Substitutions in a minibinder against a Modestobacter STAS protein

The target was the sulphate transporter/antisigma-factor antagonist STAS from Modestobacter.

Target sequence: MVTSSPSTGPSPVDPSSLAVSVDLPHARVRVAGELDRDSAHHLLEAVEILATRADRSWQLDAADVTFCDAGGLRALTGAHAIAAAHGRSLRLVRRSRPVARLVSLIGEDEVFPPAAPSRRRAARIRCGTTSTP

Starting binder sequence: SRRERELWRRAYRAAEELAARYIEPLGERDLQIRIIARKGAPPLIEIRTRRGIYLVYVDDNDEVRVERL

Computed backbone of the complex, before any changes:
């Protein structure tokens, strides 16, 4: 599809594009195509939509990601961080080979850090201010 | 570019607003949103609801449009 068509004409099967699906009933986001620095914000915006509706653990399905670079991986970490900021967890329930390769190289806990209790398990009131004992 | 990102964010905000107006009347569970983005182009956002299918996109005049299919 080389002509601009706002309808269903632009297909996500084009390797140079990204398709993101938000299934609000199941709190699931599917991402397909090329996930990189230029496309990453589309994933993050889609994940933010979950925050408006979903009241359960979030799922990210990346089985159809055909290309992923460092910017794409940062998008996965960012998606996880958005969930955490809303008091939710996000799980990468499926990953394509490009995604799995990068996550393995970097480390699961680097991409998806455990919830912020790594610093004394304070009640998250320690953002550089006086904490309340 | 920064201006492109602001325009695209307006499209996402429009899609969120539409979803909220239809999610509540439909019991909040039957909303499917699909985003299609080509490099260098604004996103095409499809929202499937029990009331119908909507498209949110940026037209050639850099205006966010909402159309019902």
């Amino acid at each position: 599809m080389v002509t601009s068509s706002p309808s269903t004409g632009p297909s996500p099967v084009d390797p140079s594009s990204l398709a993101v699906s938000v299934d609000l009933p199941h709190a699931r986001v599917r991402v397909a195509g090329e996930l990189d620095r230029d496309s990453a914000h589309h994933l993050l915006e889609a994940v933010e939509i979950l925050a408006t509706r979903a009241d359960r653990s979030w799922q990210l399905d990346a089985a159809d990601v055909t290309f992923c670079d460092a910017g794409g991986l940062r998008a996965l970490t960012g998606a996880h961080a958005i969930a955490a900021a809303h008091g939710r967890s996000l799980r990468l329930v499926r990953r394509s080979r490009p995604v799995a390769r990068l996550v393995s190289l970097i480390g699961e806990d680097e991409v998806f850090p455990p919830a912020a209790p790594s610093r004394r398990r304070a009640a998250r009131i320690r953002c550089g201010t006086t904490s309340t004992p | 570019s920064r201006r492109e990102r602001e325009l695209w964010r307006r499209a996402y905000r429009a899609a969120e607003e539409l979803a909220a107006r239809y999610i509540e009347p439909l019991g909040e569970r039957d909303l499917q949103i699909r985003i299609i983005a080509r490099k260098g182009a604004p996103p095409l956002i499809e929202i499937r609801t029990r009331r119908g299918i909507y498209l949110v996109y940026v037209d050639d005049n850099d205006e966010v449009r909402v159309e019902r299919l």

All structures and binding outcomes here were predicted computationally, and none was measured in an experiment.

1. Y12I replaced a tyrosine in the binder's first helix that hydrogen-bonded to target His42 and lay against both His42 and Glu45. Predicted affinity fell sharply. The variant could not be placed reliably on the target, probably because isoleucine has neither the ring's reach nor its hydroxyl.

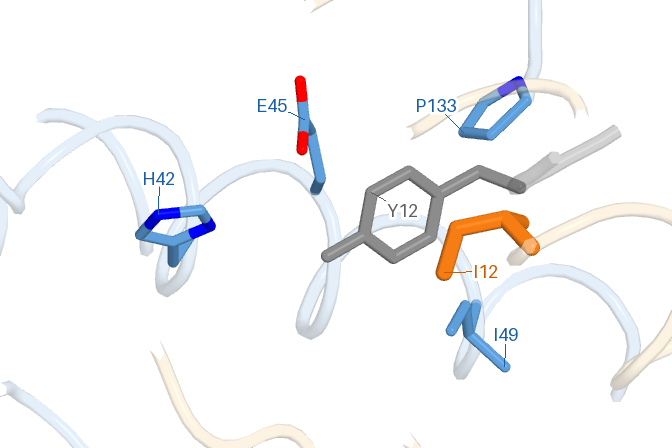
Y12I near target His42, Glu45 and Ile49, with the old side chain gray, the new one orange and target residues blue. Here and below, any dashes link polar atoms that lie close in one sampled model; the text follows the consensus of the predictions, so the two can differ.

2. A37G changed an alanine in the binder's first strand that paired backbones with target Leu18 and touched target His42. With glycine present, the modelled hold loosened. The backbone bond survived, but the His42 contact was lost, suggesting that even a methyl group helped here. Elsewhere, binder Arg38 lost its salt bridge to target Asp14, and binder Glu24 gained one to target Arg53.

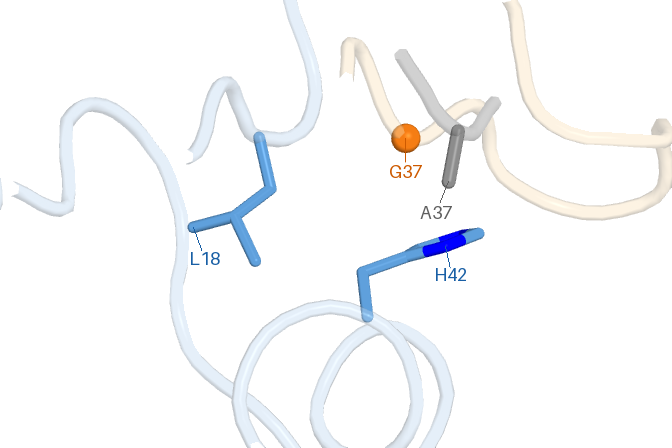
A37G beside target Leu18 and His42.

3. K39Q altered a binder loop lysine that made a backbone hydrogen bond with target Ser16 and salt bridges with target Glu34 and Asp36. Binding was predicted to be severely compromised. No dependable binding mode emerged, perhaps because a neutral amide could not complement the acidic pair.

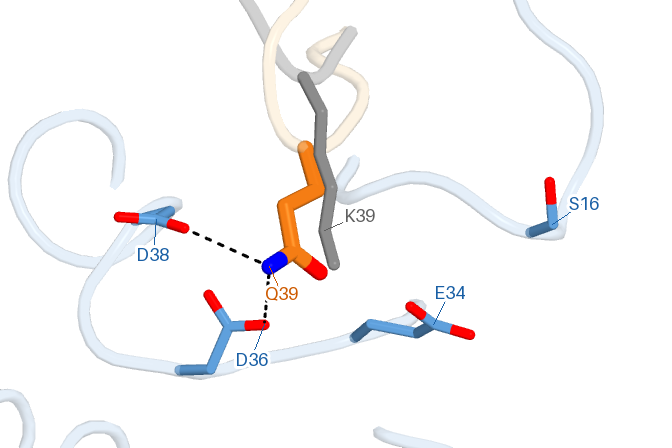
K39Q with target Ser16, Glu34, Asp36 and Asp38.

4. K39G removed the same salt-bridging side chain altogether. Of the two, the starting design was the better predicted binder. Placement was again uncertain, consistent with a role for the positive charge, though the contacts did not explain why glycine cost less than glutamine.

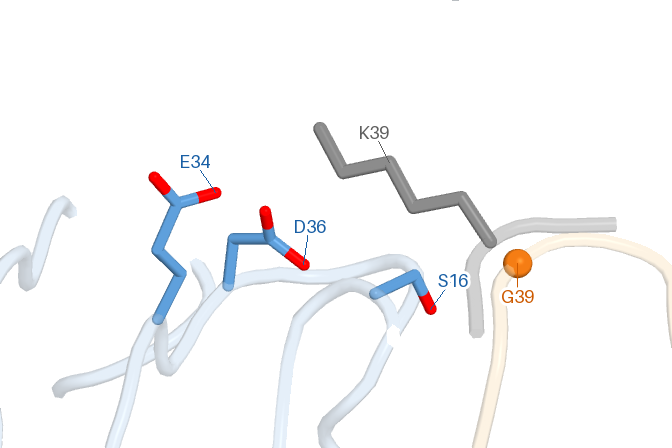
K39G with target Ser16, Glu34 and Asp36.

5. R38L replaced the neighbouring binder loop arginine, which formed a salt bridge with target Asp14. The computed change in binding was a decrease. Leucine only grazed target Ser17, and a hydrocarbon side chain probably suited this polar patch less well than arginine's guanidinium group.

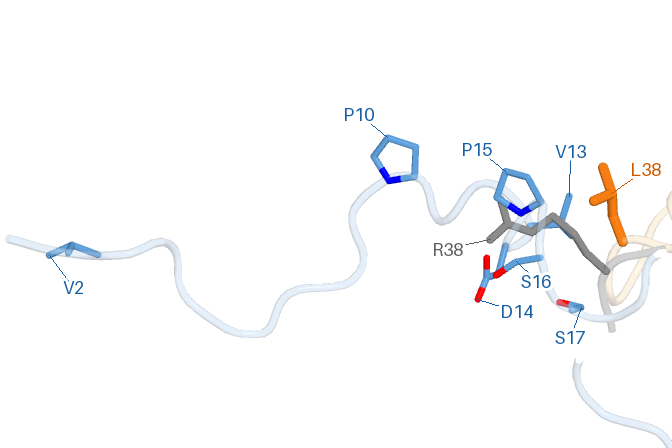
R38L alongside target Asp14, Pro15, Ser16 and Ser17.

6. Y12L put leucine in place of the binder tyrosine that engaged target His42 and Glu45. Predicted affinity worsened greatly. As with isoleucine, no convincing complex formed, suggesting that hydrophobicity alone was insufficient here.

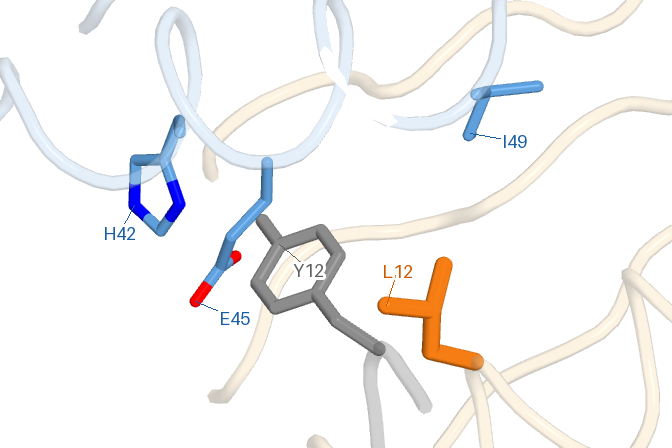
Y12L near target His42, Glu45 and Ile49.

7. A19I enlarged an alanine in the binder's first helix that had no consistent contact with the target. With isoleucine present, the modelled hold tightened greatly, and this became the best design so far. Binder Ile19 made no consistent contact either, while binder Ile35 lost its packing against target Ala46 and binder Arg38 its salt bridge to target Asp14. The contacts did not explain the gain; better packing within the binder was one possibility.

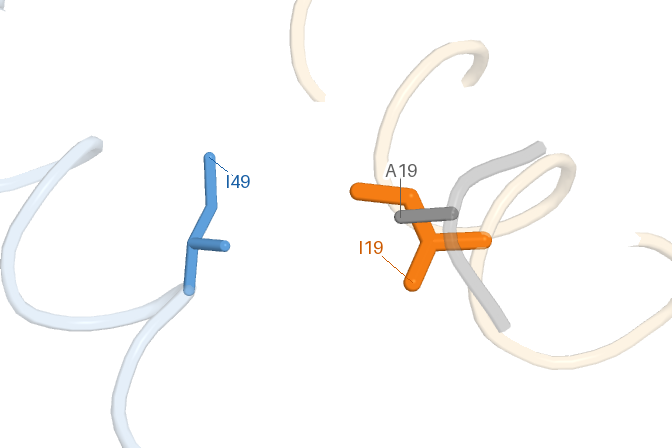
A19I with target Ile49.

8. Y12L was tried again, now alongside A19I, removing the ring that met target His42 and Glu45. Binding was predicted to suffer badly. The variant again had no reliable placement, so binder Ile19 apparently could not compensate for the tyrosine.

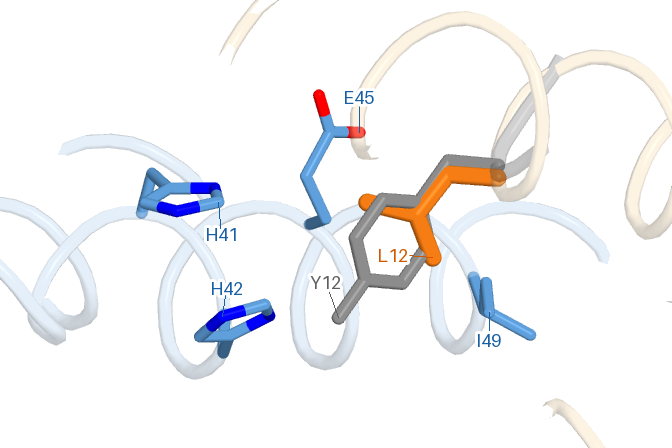
Y12L laid onto the earlier design's pose, near target His41, His42, Glu45 and Ile49.

9. R29E/L31F/I35S changed three binder residues. In a loop, Arg29 sat near the like charge of target Arg53, and Leu31 met target Leu24 through both backbone hydrogen bonding and packing. In the first strand, Ile35 did the same with target Val20. Between this variant and the best design so far, the prediction strongly favored the latter. No trustworthy pose emerged. Losing a hydrophobic strand residue was a plausible cause, but the three effects could not be separated.

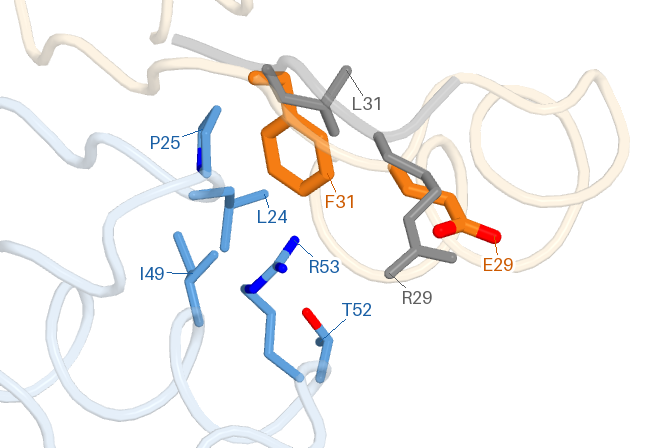
L31F and R29E laid onto the earlier design's pose, near target Leu24, Pro25 and Arg53.

10. E24V replaced a glutamate in the binder's first helix that only brushed target Thr52. Computed binding decreased. Valine found no lasting partner, and binder Trp8 lost contact with target His42, although binder Ile35, Ile36 and Pro43 gained packing against target Ala46, Ala19 and His42, respectively. These mixed changes offered no clear explanation.

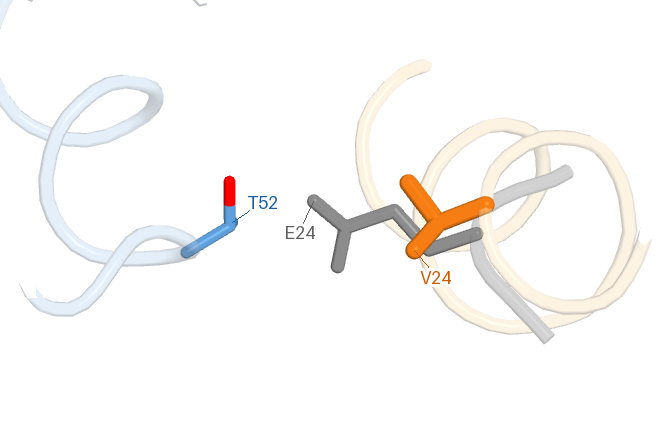
E24V beside target Thr52.

11. R38K kept the charge of a binder arginine that by now only skimmed target Asp14, Ser16 and Ser17. Predicted affinity declined. Lysine skimmed the same residues, while binder Ile33, Ile35 and Pro43 added packing against target Leu24, Ala46 and His42, respectively. The contacts did not account for the loss, but positive charge alone seemed unable to replace arginine.

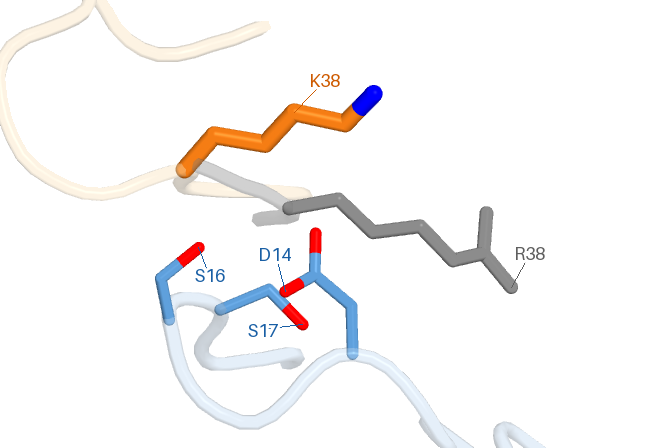
R38K with target Asp14, Ser16 and Ser17.

12. W8Y shrank an aromatic residue in the binder's first helix that covered target His41 and His42. With tyrosine there, the modelled hold loosened greatly. The new ring reached only His42, and binder Arg5 lost its hydrogen bond and packing with target His41. Binder Lys39 gained a salt bridge to target Asp36, and binder Pro43 a contact with target His42. The broader indole was probably needed to span both histidines.

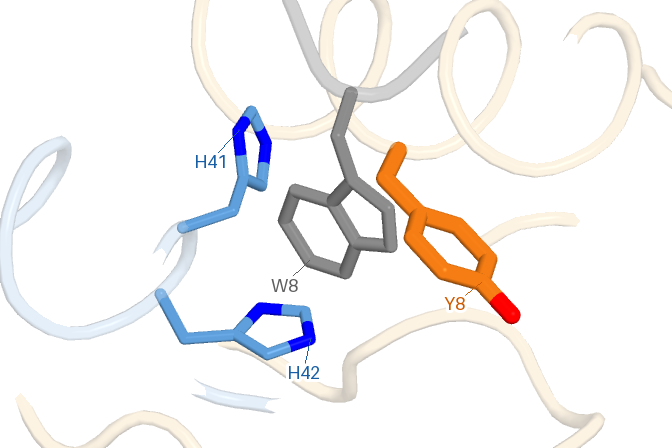
W8Y against target His41 and His42.

13. I35E put a charge at the binder strand position that paired with target Val20 and rested against it. Binding was expected to be heavily impaired. The complex could not be modelled with confidence, probably because burying a carboxylate against valine costs hydration and offers no polar partner.

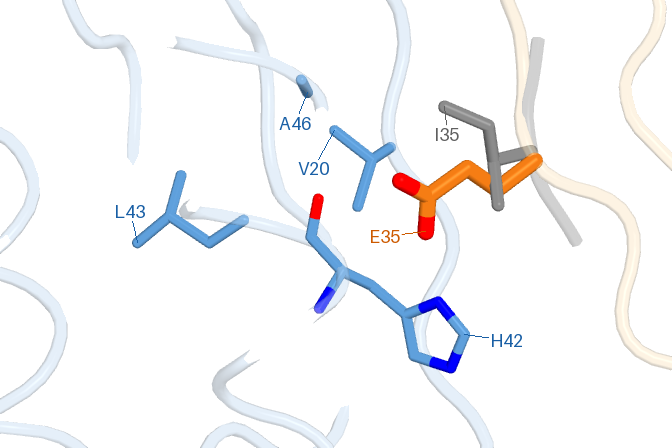
I35E laid onto the earlier design's pose, near target Val20, His42, Leu43 and Ala46.

14. I33Q changed a binder strand residue that paired backbones with target Val22 and nestled against target Val22 and Ile49. Of the two, the best design so far remained much the better predicted binder. The variant had no well-defined placement, and its amide was probably a poor match for this hydrophobic surface.

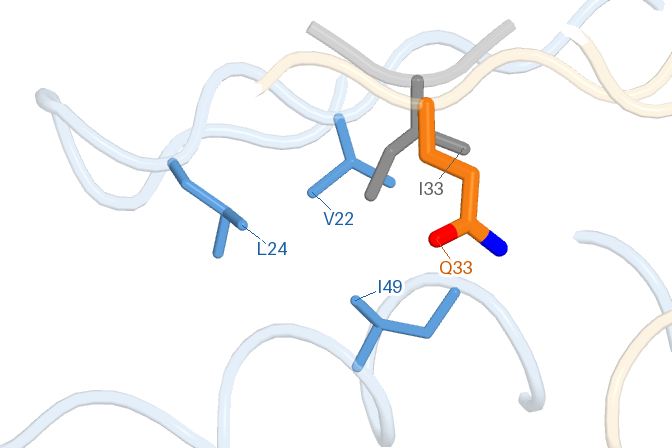
I33Q laid onto the earlier design's pose, near target Val22, Leu24 and Ile49.

15. A37V enlarged the binder alanine that paired with target Leu18 and touched target His42. Computed binding increased, and A19I/A37V became the best design so far. Valine kept both contacts and added packing against target Leu18 and backbone hydrogen bonding with target Ser17. Binder Asp30 also gained a salt bridge to target Arg53. Valine favors strands and probably filled space that alanine and glycine left empty.

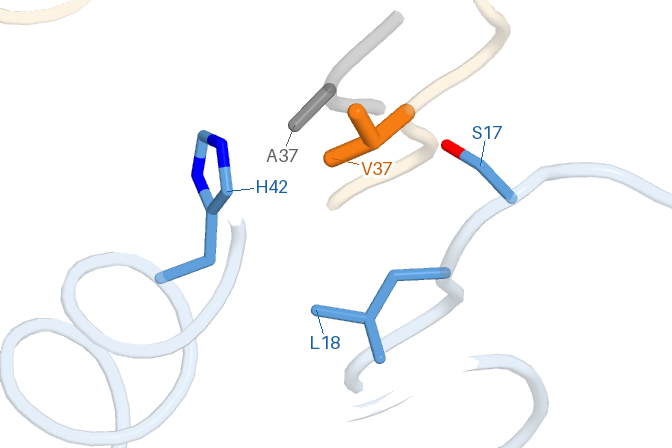
A37V with target Ser17, Leu18 and His42.

16. V37M lengthened that binder side chain, replacing the valine that engaged target Ser17, Leu18 and His42. Predicted affinity dropped steeply. No credible pose was found, suggesting that the site had room for a compact branched residue but not a long, flexible one.

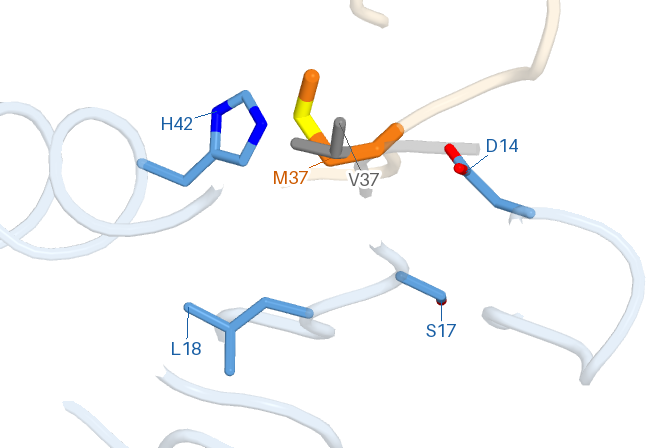
V37M near target Asp14, Ser17, Leu18 and His42.

17. E16R/L31T/E67R changed binder Glu16 in the first helix and Glu67 in the fourth strand, neither then in regular contact with the target, along with loop Leu31, which paired with and leaned against target Leu24. With all three present, the modelled hold tightened, and the substitutions were kept. The pose shifted: binder Arg16 formed a salt bridge with target Glu45 and lay against target Glu48 and Ile49. Binder Thr31 preserved the leucine's contacts, and binder Arg67 had no persistent partner. Binder Ile19 now touched target Thr52, and binder Glu24 gained packing and a salt bridge with target Arg53. Binder Arg29 and Asp30 both released that arginine, and Asp30 also left target Pro25. Charge pairing by Arg16 was an attractive explanation, but no variant isolated it.

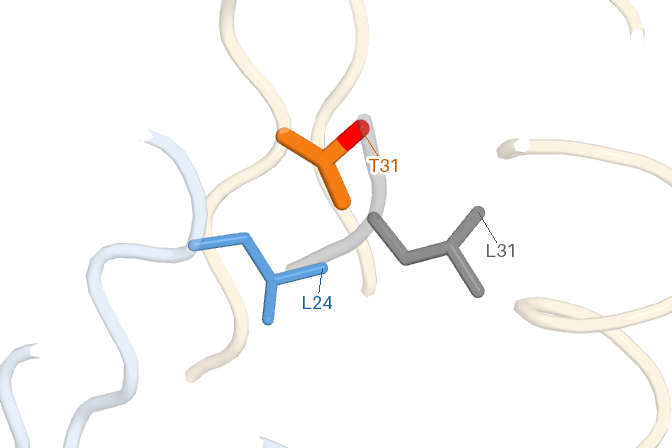
L31T beside target Leu24.

The best design overall came from trial 17. It carried E16R/A19I/L31T/A37V/E67R, had a confidently modelled interface and was predicted to bind far better than the start.

Final binder sequence: SRRERELWRRAYRAARELIARYIEPLGERDTQIRIIVRKGAPPLIEIRTRRGIYLVYVDDNDEVRVRRL

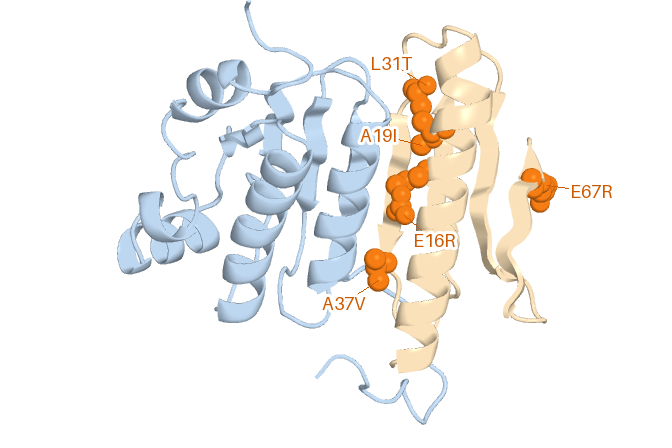
The final complex, with the target pale blue, the binder pale orange and the side chains that differ from the start as orange spheres.

The predictions favored a binder that paired its backbone with the target's strand while laying a helix against the target's helix. Binder positions 31, 33, 35 and 37 paired with target Leu24, Val22, Val20 and Leu18, respectively. Isoleucine was strongly preferred to glutamine at 33 and to glutamate at 35. Position 37 favored valine over alanine, with glycine apparently too small and methionine too long, while 31 accepted threonine as part of a combined change.

On the binder's helix, the predictions favored large aromatics: Trp8 across target His41 and His42, and Tyr12 against target His42 and Glu45. A smaller ring at 8 or an aliphatic residue at 12 was very costly. Isoleucine at 19 gave a large predicted gain for unclear reasons. Binder Arg16 and Glu24 complemented target Glu45 and Arg53, although the worth of each salt bridge remained uncertain. In the binder's loop, the predictions argued against replacing Arg38, even with lysine, or removing the charge of Lys39, although neither held a salt bridge in the final complex.